Q: What is the target?

A: A DUF5085 domain-containing protein from Streptococcus, or possibly one domain of it.

Q: I have the target as: MHQTIGERQTLQYNNVISTFFEVQPNQISQTFESFLTTIFDAHYSANGPFFYCINSDVSGDGNILLQTFLPVKEDHINELPSDYIYQTYFQVLNMVAVRAFGDSEVVISESFQHLFHYINKFQLKVRTPVFYLVTVDESDIYTDLLVGVGSD

The starting 77-residue minibinder is: MKNLRLLFPLIYQIEDDDETYYVLAMVYEDEDGDVVVYYYVYDPDDDEPVYVIVEVFDKNGKLKKSYKVRTRRRRRR

Predicted structure:
Amino acid sequence: MHQTIGERQTLQYNNVISTFFEVQPNQISQTFESFLTTIFDAHYSANGPFFYCINSDVSGDGNILLQTFLPVKEDHINELPSDYIYQTYFQVLNMVAVRAFGDSEVVISESFQHLFHYINKFQLKVRTPVFYLVTVDESDIYTDLLVGVGSD
Amino acid sequence: MKNLRLLFPLIYQIEDDDETYYVLAMVYEDEDGDVVVYYYVYDPDDDEPVYVIVEVFDKNGKLKKSYKVRTRRRRRR
Repeated sequence: MHQTIGERQTLQYNNVISTFFEVQPNQISQTFESFLTTIFDAHYSANGPFFYCINSDVSGDGNILLQTFLPVKEDHINELPSDYIYQTYFQVLNMVAVRAFGDSEVVISESFQHLFHYINKFQLKVRTPVFYLVTVDESDIYTDLLVGVGSD
Repeated sequence: MKNLRLLFPLIYQIEDDDETYYVLAMVYEDEDGDVVVYYYVYDPDDDEPVYVIVEVFDKNGKLKKSYKVRTRRRRRR
């Protein structure tokens, strides 16, 4: 597939619930399930895609700092654990992005290497971690990989 | 050797002296449940890495192995 780098992309959603997890890299799928189960068991309704970012390198003790996000229809956090975060608005501007068509390791790896090469080629200043946004449309799965880059 | 399953990639920068380096990190899980991280370190506007650093963590998160792999030089030193 030909991959096009999107410039000046934005992540913008209302009523975003998020939280942080300190976990091993091989626990992220279980963590996603726990996050979503907690929110849906509290009777919230999704109003946008699930997304996440990794706010650290893999440290010397093997842990990462994972942050998970879900836009919801509700405008409160009253029914969730106290370490969950509610933001009326979530916004990241000036991102470069690539869309991987599917969730296969090969496609994601190729898409990400294309994004990295673009950032390196144009010497863009990296301002955010990589955001991973998963969209399911009927039977199609898309993974968007987005990085906020420096202004000016 | 072992089959690797990609967990996620990372991008970040390293400042060293007056130079900025871009890092592509590929984080994998192997068949034994170990986490294997490949760090590809690039000079700006270079299409091949200067170094590759590999770190291996056991399934409990303890660092087992860390080493640097020099890449073949394609450009001036």

Where does it sit?

A: Its strands lie across the target's helix carrying F112, F116 and N120, and reach target P25, I54 and the loop around D57. All structures and outcomes here come from computation, not from measured binding.

Q: Is the binder mutant I11→T + M26→F + D47→S a predicted improvement? I11, in strand 1, packs against target F112, F116 and V130, while M26 and D47 graze target S109 and H117.

A: No, a large predicted step backward, with no reliable pose. Polar threonine may suit that hydrophobic patch poorly, but the replacements cannot be separated.

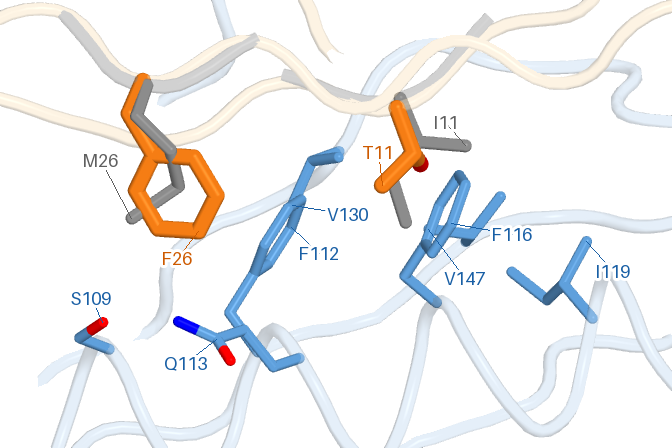
I11→T + M26→F near target S109, F112 and F116, with old side chains gray, new ones orange and target residues blue. Here and below, any dashes link polar atoms that lie close in one sampled model; only those that persist from model to model count as bonds in the text.

Q: Is I11→F alone, at that same patch, predicted to be better, worse or the same?

A: Far worse. The model finds no convincing placement. Phenylalanine is hydrophobic, but its rigid ring may not fit.

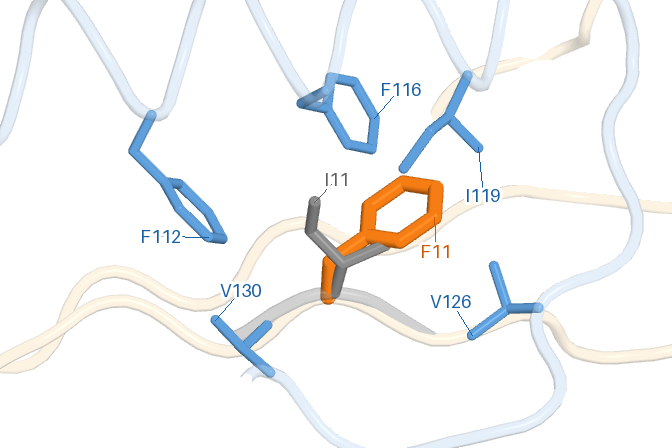
I11→F beside target F112, F116 and V130.

Q: Y22→N: keep or toss? This strand 2 tyrosine rests on target F116, I119 and N120 and hydrogen-bonds to the backbone of target Q123 and L124.

A: Toss; predicted binding worsens and the pose becomes uncertain. Asparagine probably lacks both the ring's packing surface and the reach for those bonds.

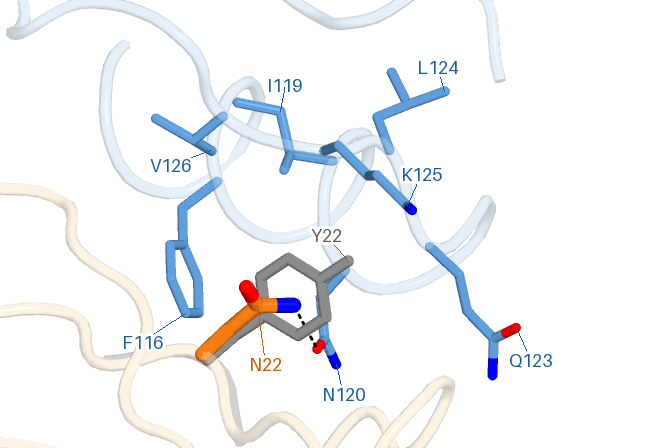
Y22→N with target F116, I119, Q123 and L124.

Q: Does L24→F hurt binding? The strand 2 leucine lies against target F112 and F116.

A: Yes, badly, in the prediction, leaving no dependable pose. Another ring may crowd those two phenylalanines.

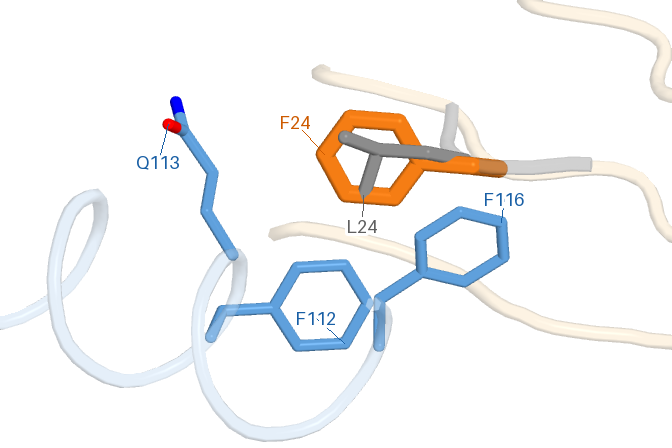
L24→F beside target F112 and F116.

Q: Estimate whether R5→F + V27→A improves, impairs or maintains binding. R5 contacts target E105, and V27 target P25.

A: It likely impairs it greatly; no pose is trustworthy. Losing a positive charge near glutamate or shrinking the valine could each be responsible.

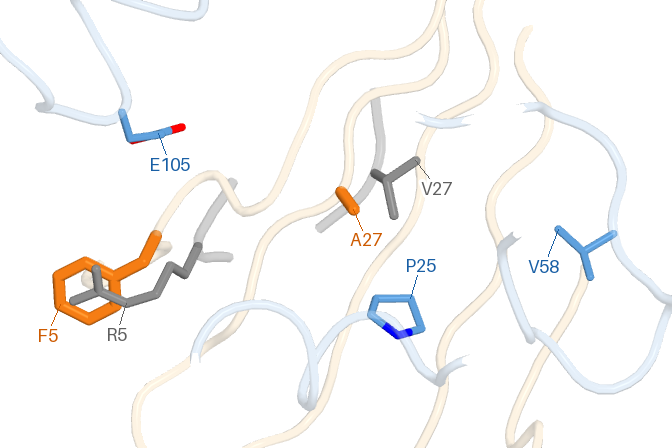
R5→F + V27→A with target E105 and P25.

Q: Your verdict on R73→E, in a loop without steady target contact: help, hindrance or neither?

A: Neither, by prediction. Glutamate also stays clear, which probably explains why reversing the charge matters little. The starting design remains the parent.

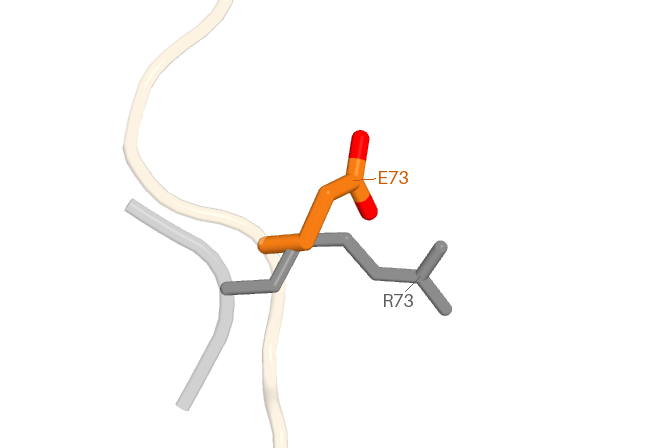
R73→E, with no target residue close enough to draw.

Q: Does P44→A + D45→G improve on the parent? In this binder loop, P44 touches target Q123, and the backbone of D45 hydrogen-bonds to target N120.

A: Yes, a large predicted improvement, and it becomes the parent. The contacts are unchanged, so they don't explain it. Trading rigid proline for alanine and adding flexible glycine may let the loop settle more comfortably, though neither can be credited alone.

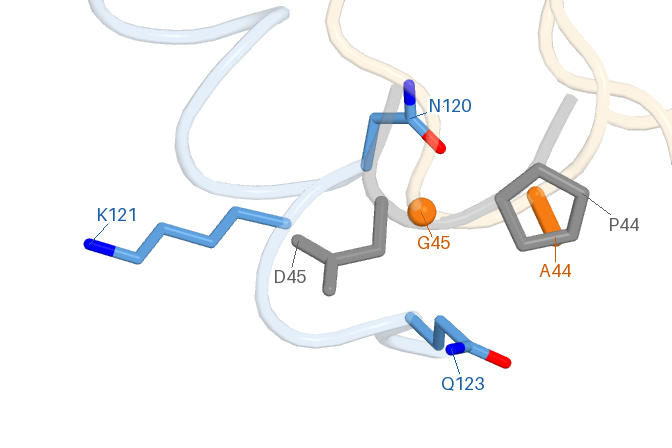
P44→A + D45→G near target N120 and Q123.

Q: Is L10→M + Y39→R + F57→W better, worse or the same? L10 meets target I54, Y39 skims target D57 and V58, and F57 lies on target V58 and G62.

A: About the same computationally, so the parent stays. Binder R39 forms a salt bridge with target D57, which M10 also reaches, and W57 covers more of that loop. Binder Y12 loses target D57, however, so gains and losses may cancel.

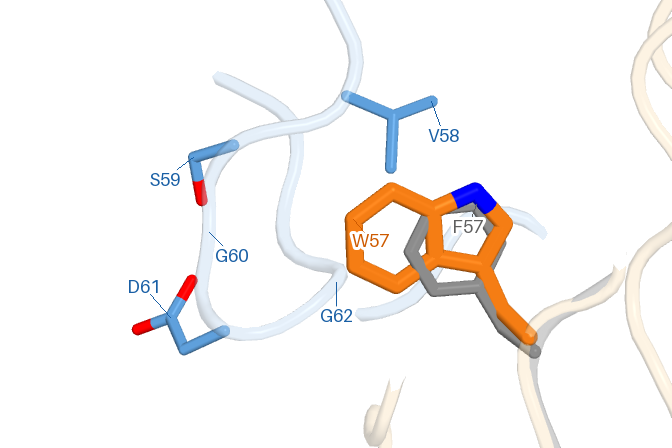
F57→W along the target loop from V58 to G62.

Q: Keep or toss E19→K, at a strand 2 position with no lasting target contact?

A: Either; predicted binding is about level, and the parent is retained. Lysine finds no partner, so its charge presumably counts for little.

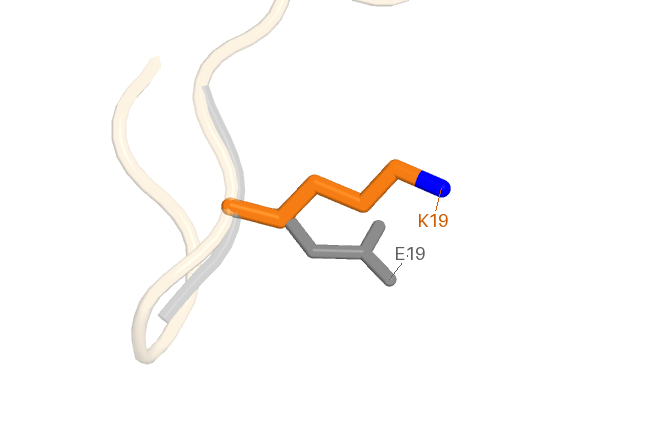
E19→K, with no target residue near enough to show.

Q: Does G61→S hurt? This loop glycine makes a backbone hydrogen bond with target G62.

A: Yes, it hurts predicted binding. Serine bonds to target Q24, but the backbone pairing disappears. That close approach may need glycine's small size and flexibility.

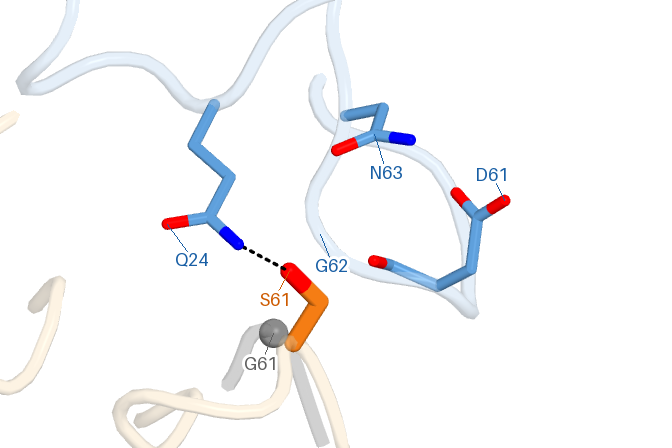
G61→S with target Q24 and G62.

Q: What would you estimate for L4→I? The strand 1 leucine only brushes target E105.

A: It likely impairs binding severely. Isoleucine makes no steady contact, the pose shifts, and binder Y12 leaves target D57. So slight an original contact doesn't explain this; branching next to the backbone might disturb the strand.

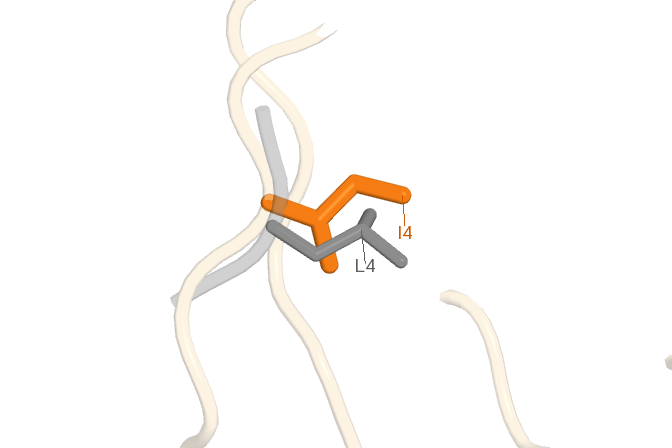
L4→I, with no target residue within drawing range.

Q: Is I11→M a help, a hindrance or neither? In this parent, I11 touches target F112, L115, F116, I119 and V130.

A: A predicted help, giving a new parent. Methionine retains those contacts and reaches target V147, while binder P9 gains target I108 and binder E15 forms a salt bridge with target K125. A long, flexible chain plausibly fits where a rigid ring cannot.

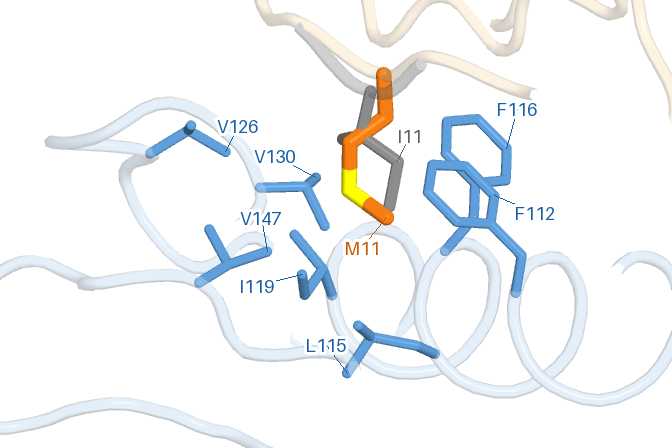
I11→M among target F112, L115, F116, I119 and V147.

Q: Is M11→L + A25→I + K68→I an improvement? M11 occupies that hydrophobic patch; A25 and K68 have no steady target contact.

A: No, a predicted step backward. Binder L11 keeps target F112 and F116 and adds V126, but loses L115, I119, V130 and V147. Binder I25 grazes target D57, and I68 stays away. Leucine's shorter reach is a plausible cause, though it isn't isolated.

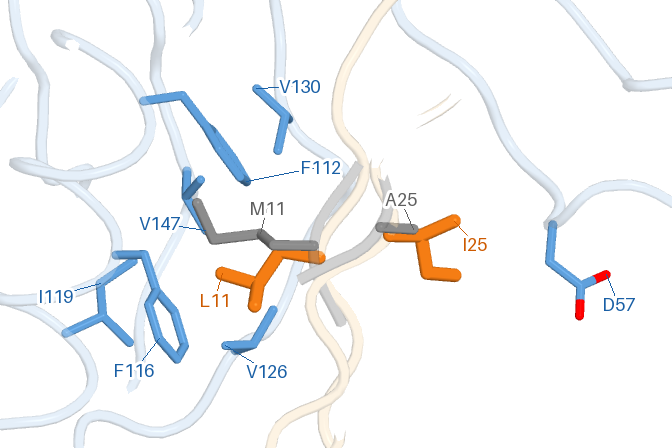
M11→L + A25→I near target D57, F112 and F116.

Q: Better, worse or the same for L10→V + G61→R? L10 lies against target I54 and D57, and G61 pairs with target G62.

A: Far worse, as modelled. Valine hardly reaches target I54. Arginine contacts target Q24, D61 and N63 but gives up the backbone bond, as serine did, and binder L6 loses its bond to target E105. Both replacements may contribute.

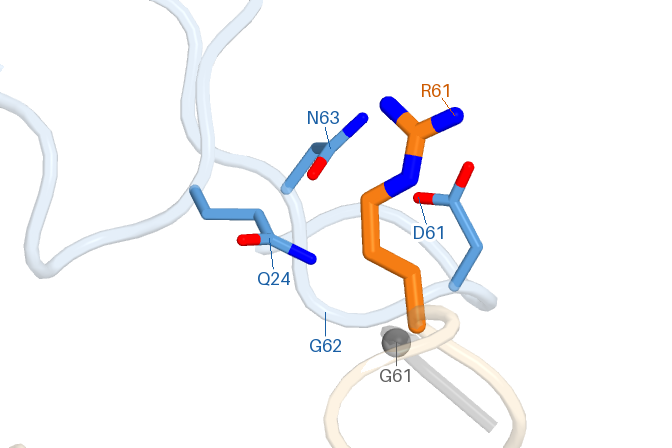
G61→R with target Q24, D61, G62 and N63.

Q: L10→M + Y12→K + D43→P: keep or toss? L10 touches target I54 and D57, Y12 rests on that same D57, and D43 skims target N120.

A: Keep; predicted binding improves, and this becomes the parent. Binder K12 adds a salt bridge to target D57, M10 holds target I54, and P43 still skims target N120, although binder E15 loses its bridge. The new charge pair is a plausible cause, but it isn't isolated, and an earlier mutant bridged to that aspartate without gain.

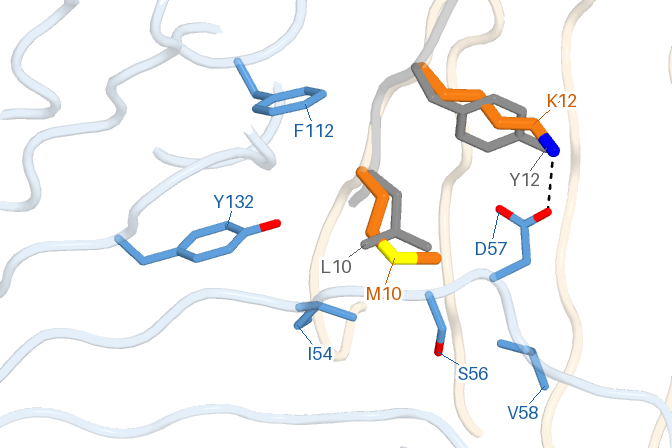
L10→M + Y12→K beside target I54 and D57.

Q: Does M10→F hurt, given that the methionine contacts target I54?

A: No, predicted binding is essentially unchanged, so methionine stays. The ring trades target I54 for D57, suggesting this position has room for some variety.

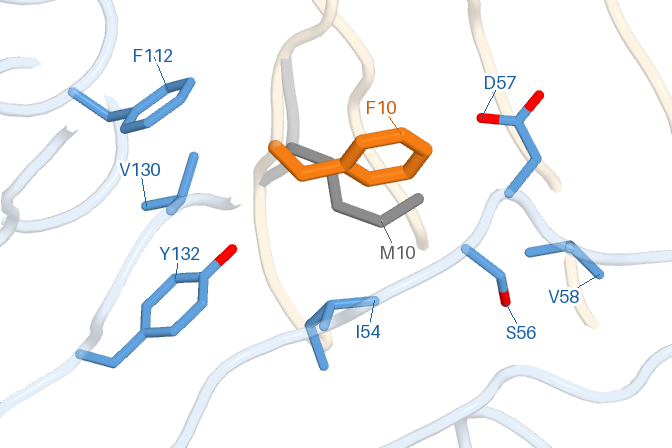
M10→F near target I54 and D57.

Q: What is your estimate for N3→G + K59→P? Both are in loops, N3 without steady contact and K59 just brushing target Q24.

A: It likely maintains binding, and the parent stands. Their contacts stay the same, so both positions seem peripheral.

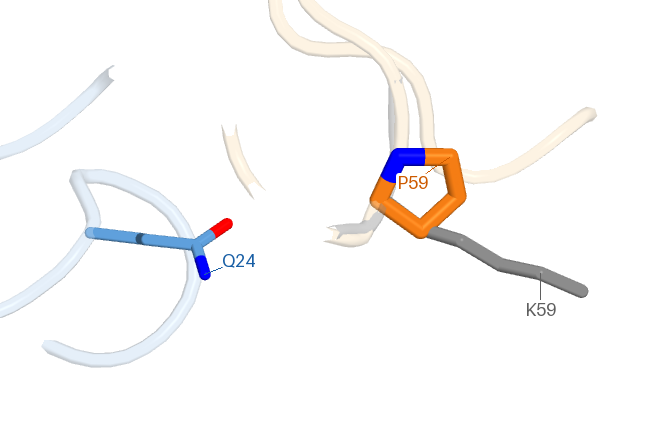
K59→P near target Q24.

Q: Your verdict on D46→E? The backbone of this loop residue hydrogen-bonds to target N120.

A: Neither help nor hindrance in the model, so aspartate stays. The bond survives, probably because it doesn't involve the side chain.

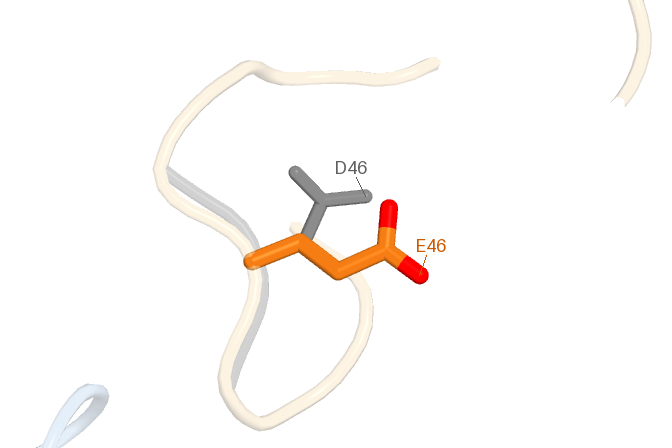
D46→E, shown without target residues because none is close enough.

Q: Is E19→K an improvement on this parent? The glutamate still has no steady target contact.

A: No, it is predicted to be on par and isn't carried forward. Lysine again finds no lasting partner.

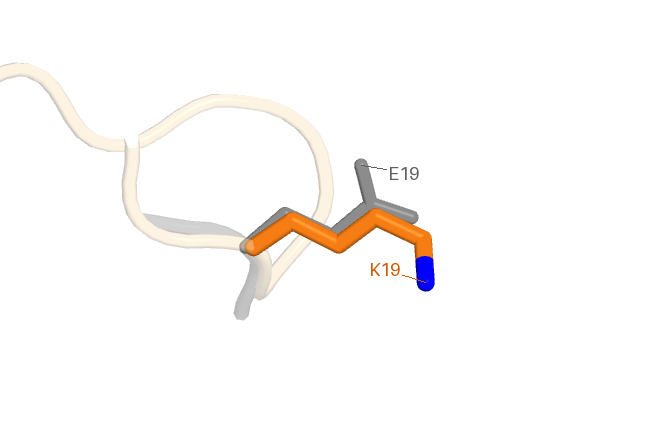
E19→K, with no target residue close enough to appear.

Q: Which design is best overall?

A: The one carrying L10→M + I11→M + Y12→K + D43→P + P44→A + D45→G. It is predicted to bind far better than the start, with a confidently modelled interface.

Its sequence is: MKNLRLLFPMMKQIEDDDETYYVLAMVYEDEDGDVVVYYYVYPAGDDEPVYVIVEVFDKNGKLKKSYKVRTRRRRRR

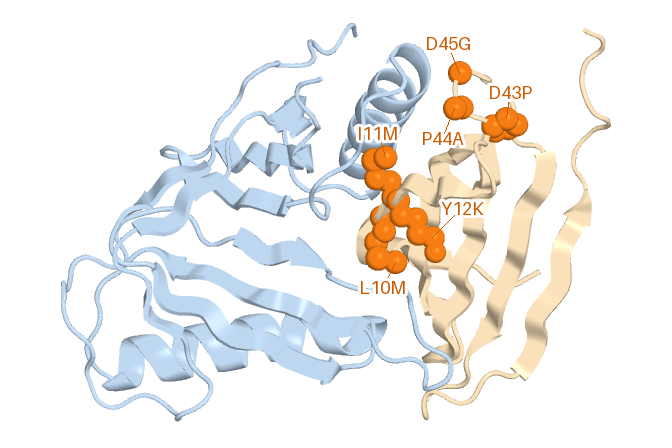
The whole final complex, with the target pale blue, the binder pale orange and side chains that differ from the start as orange spheres.

Q: What does this target want from a binder?

A: The predictions favor well-fitted hydrophobic side chains against target F112 and F116: flexible methionine at binder position 11, leucine at 24, and tyrosine at 22, which also bonds to the target backbone. Binder F8 packs among target P25, I28, I54 and I64, and binder P9 against target F112 and Y132, though neither was varied.

Around that core, they favor glycine at binder 61 for pairing with target G62, and the binder's A44 and G45 loop beside target N120. Lysine at binder 12, facing target D57, belongs to a favored combination. Binder 10 accepts methionine or phenylalanine.

They disfavor phenylalanine at binder 11 or 24, asparagine at 22, replacing glycine 61, and isoleucine at 4. Charge reversals away from the interface make little predicted difference.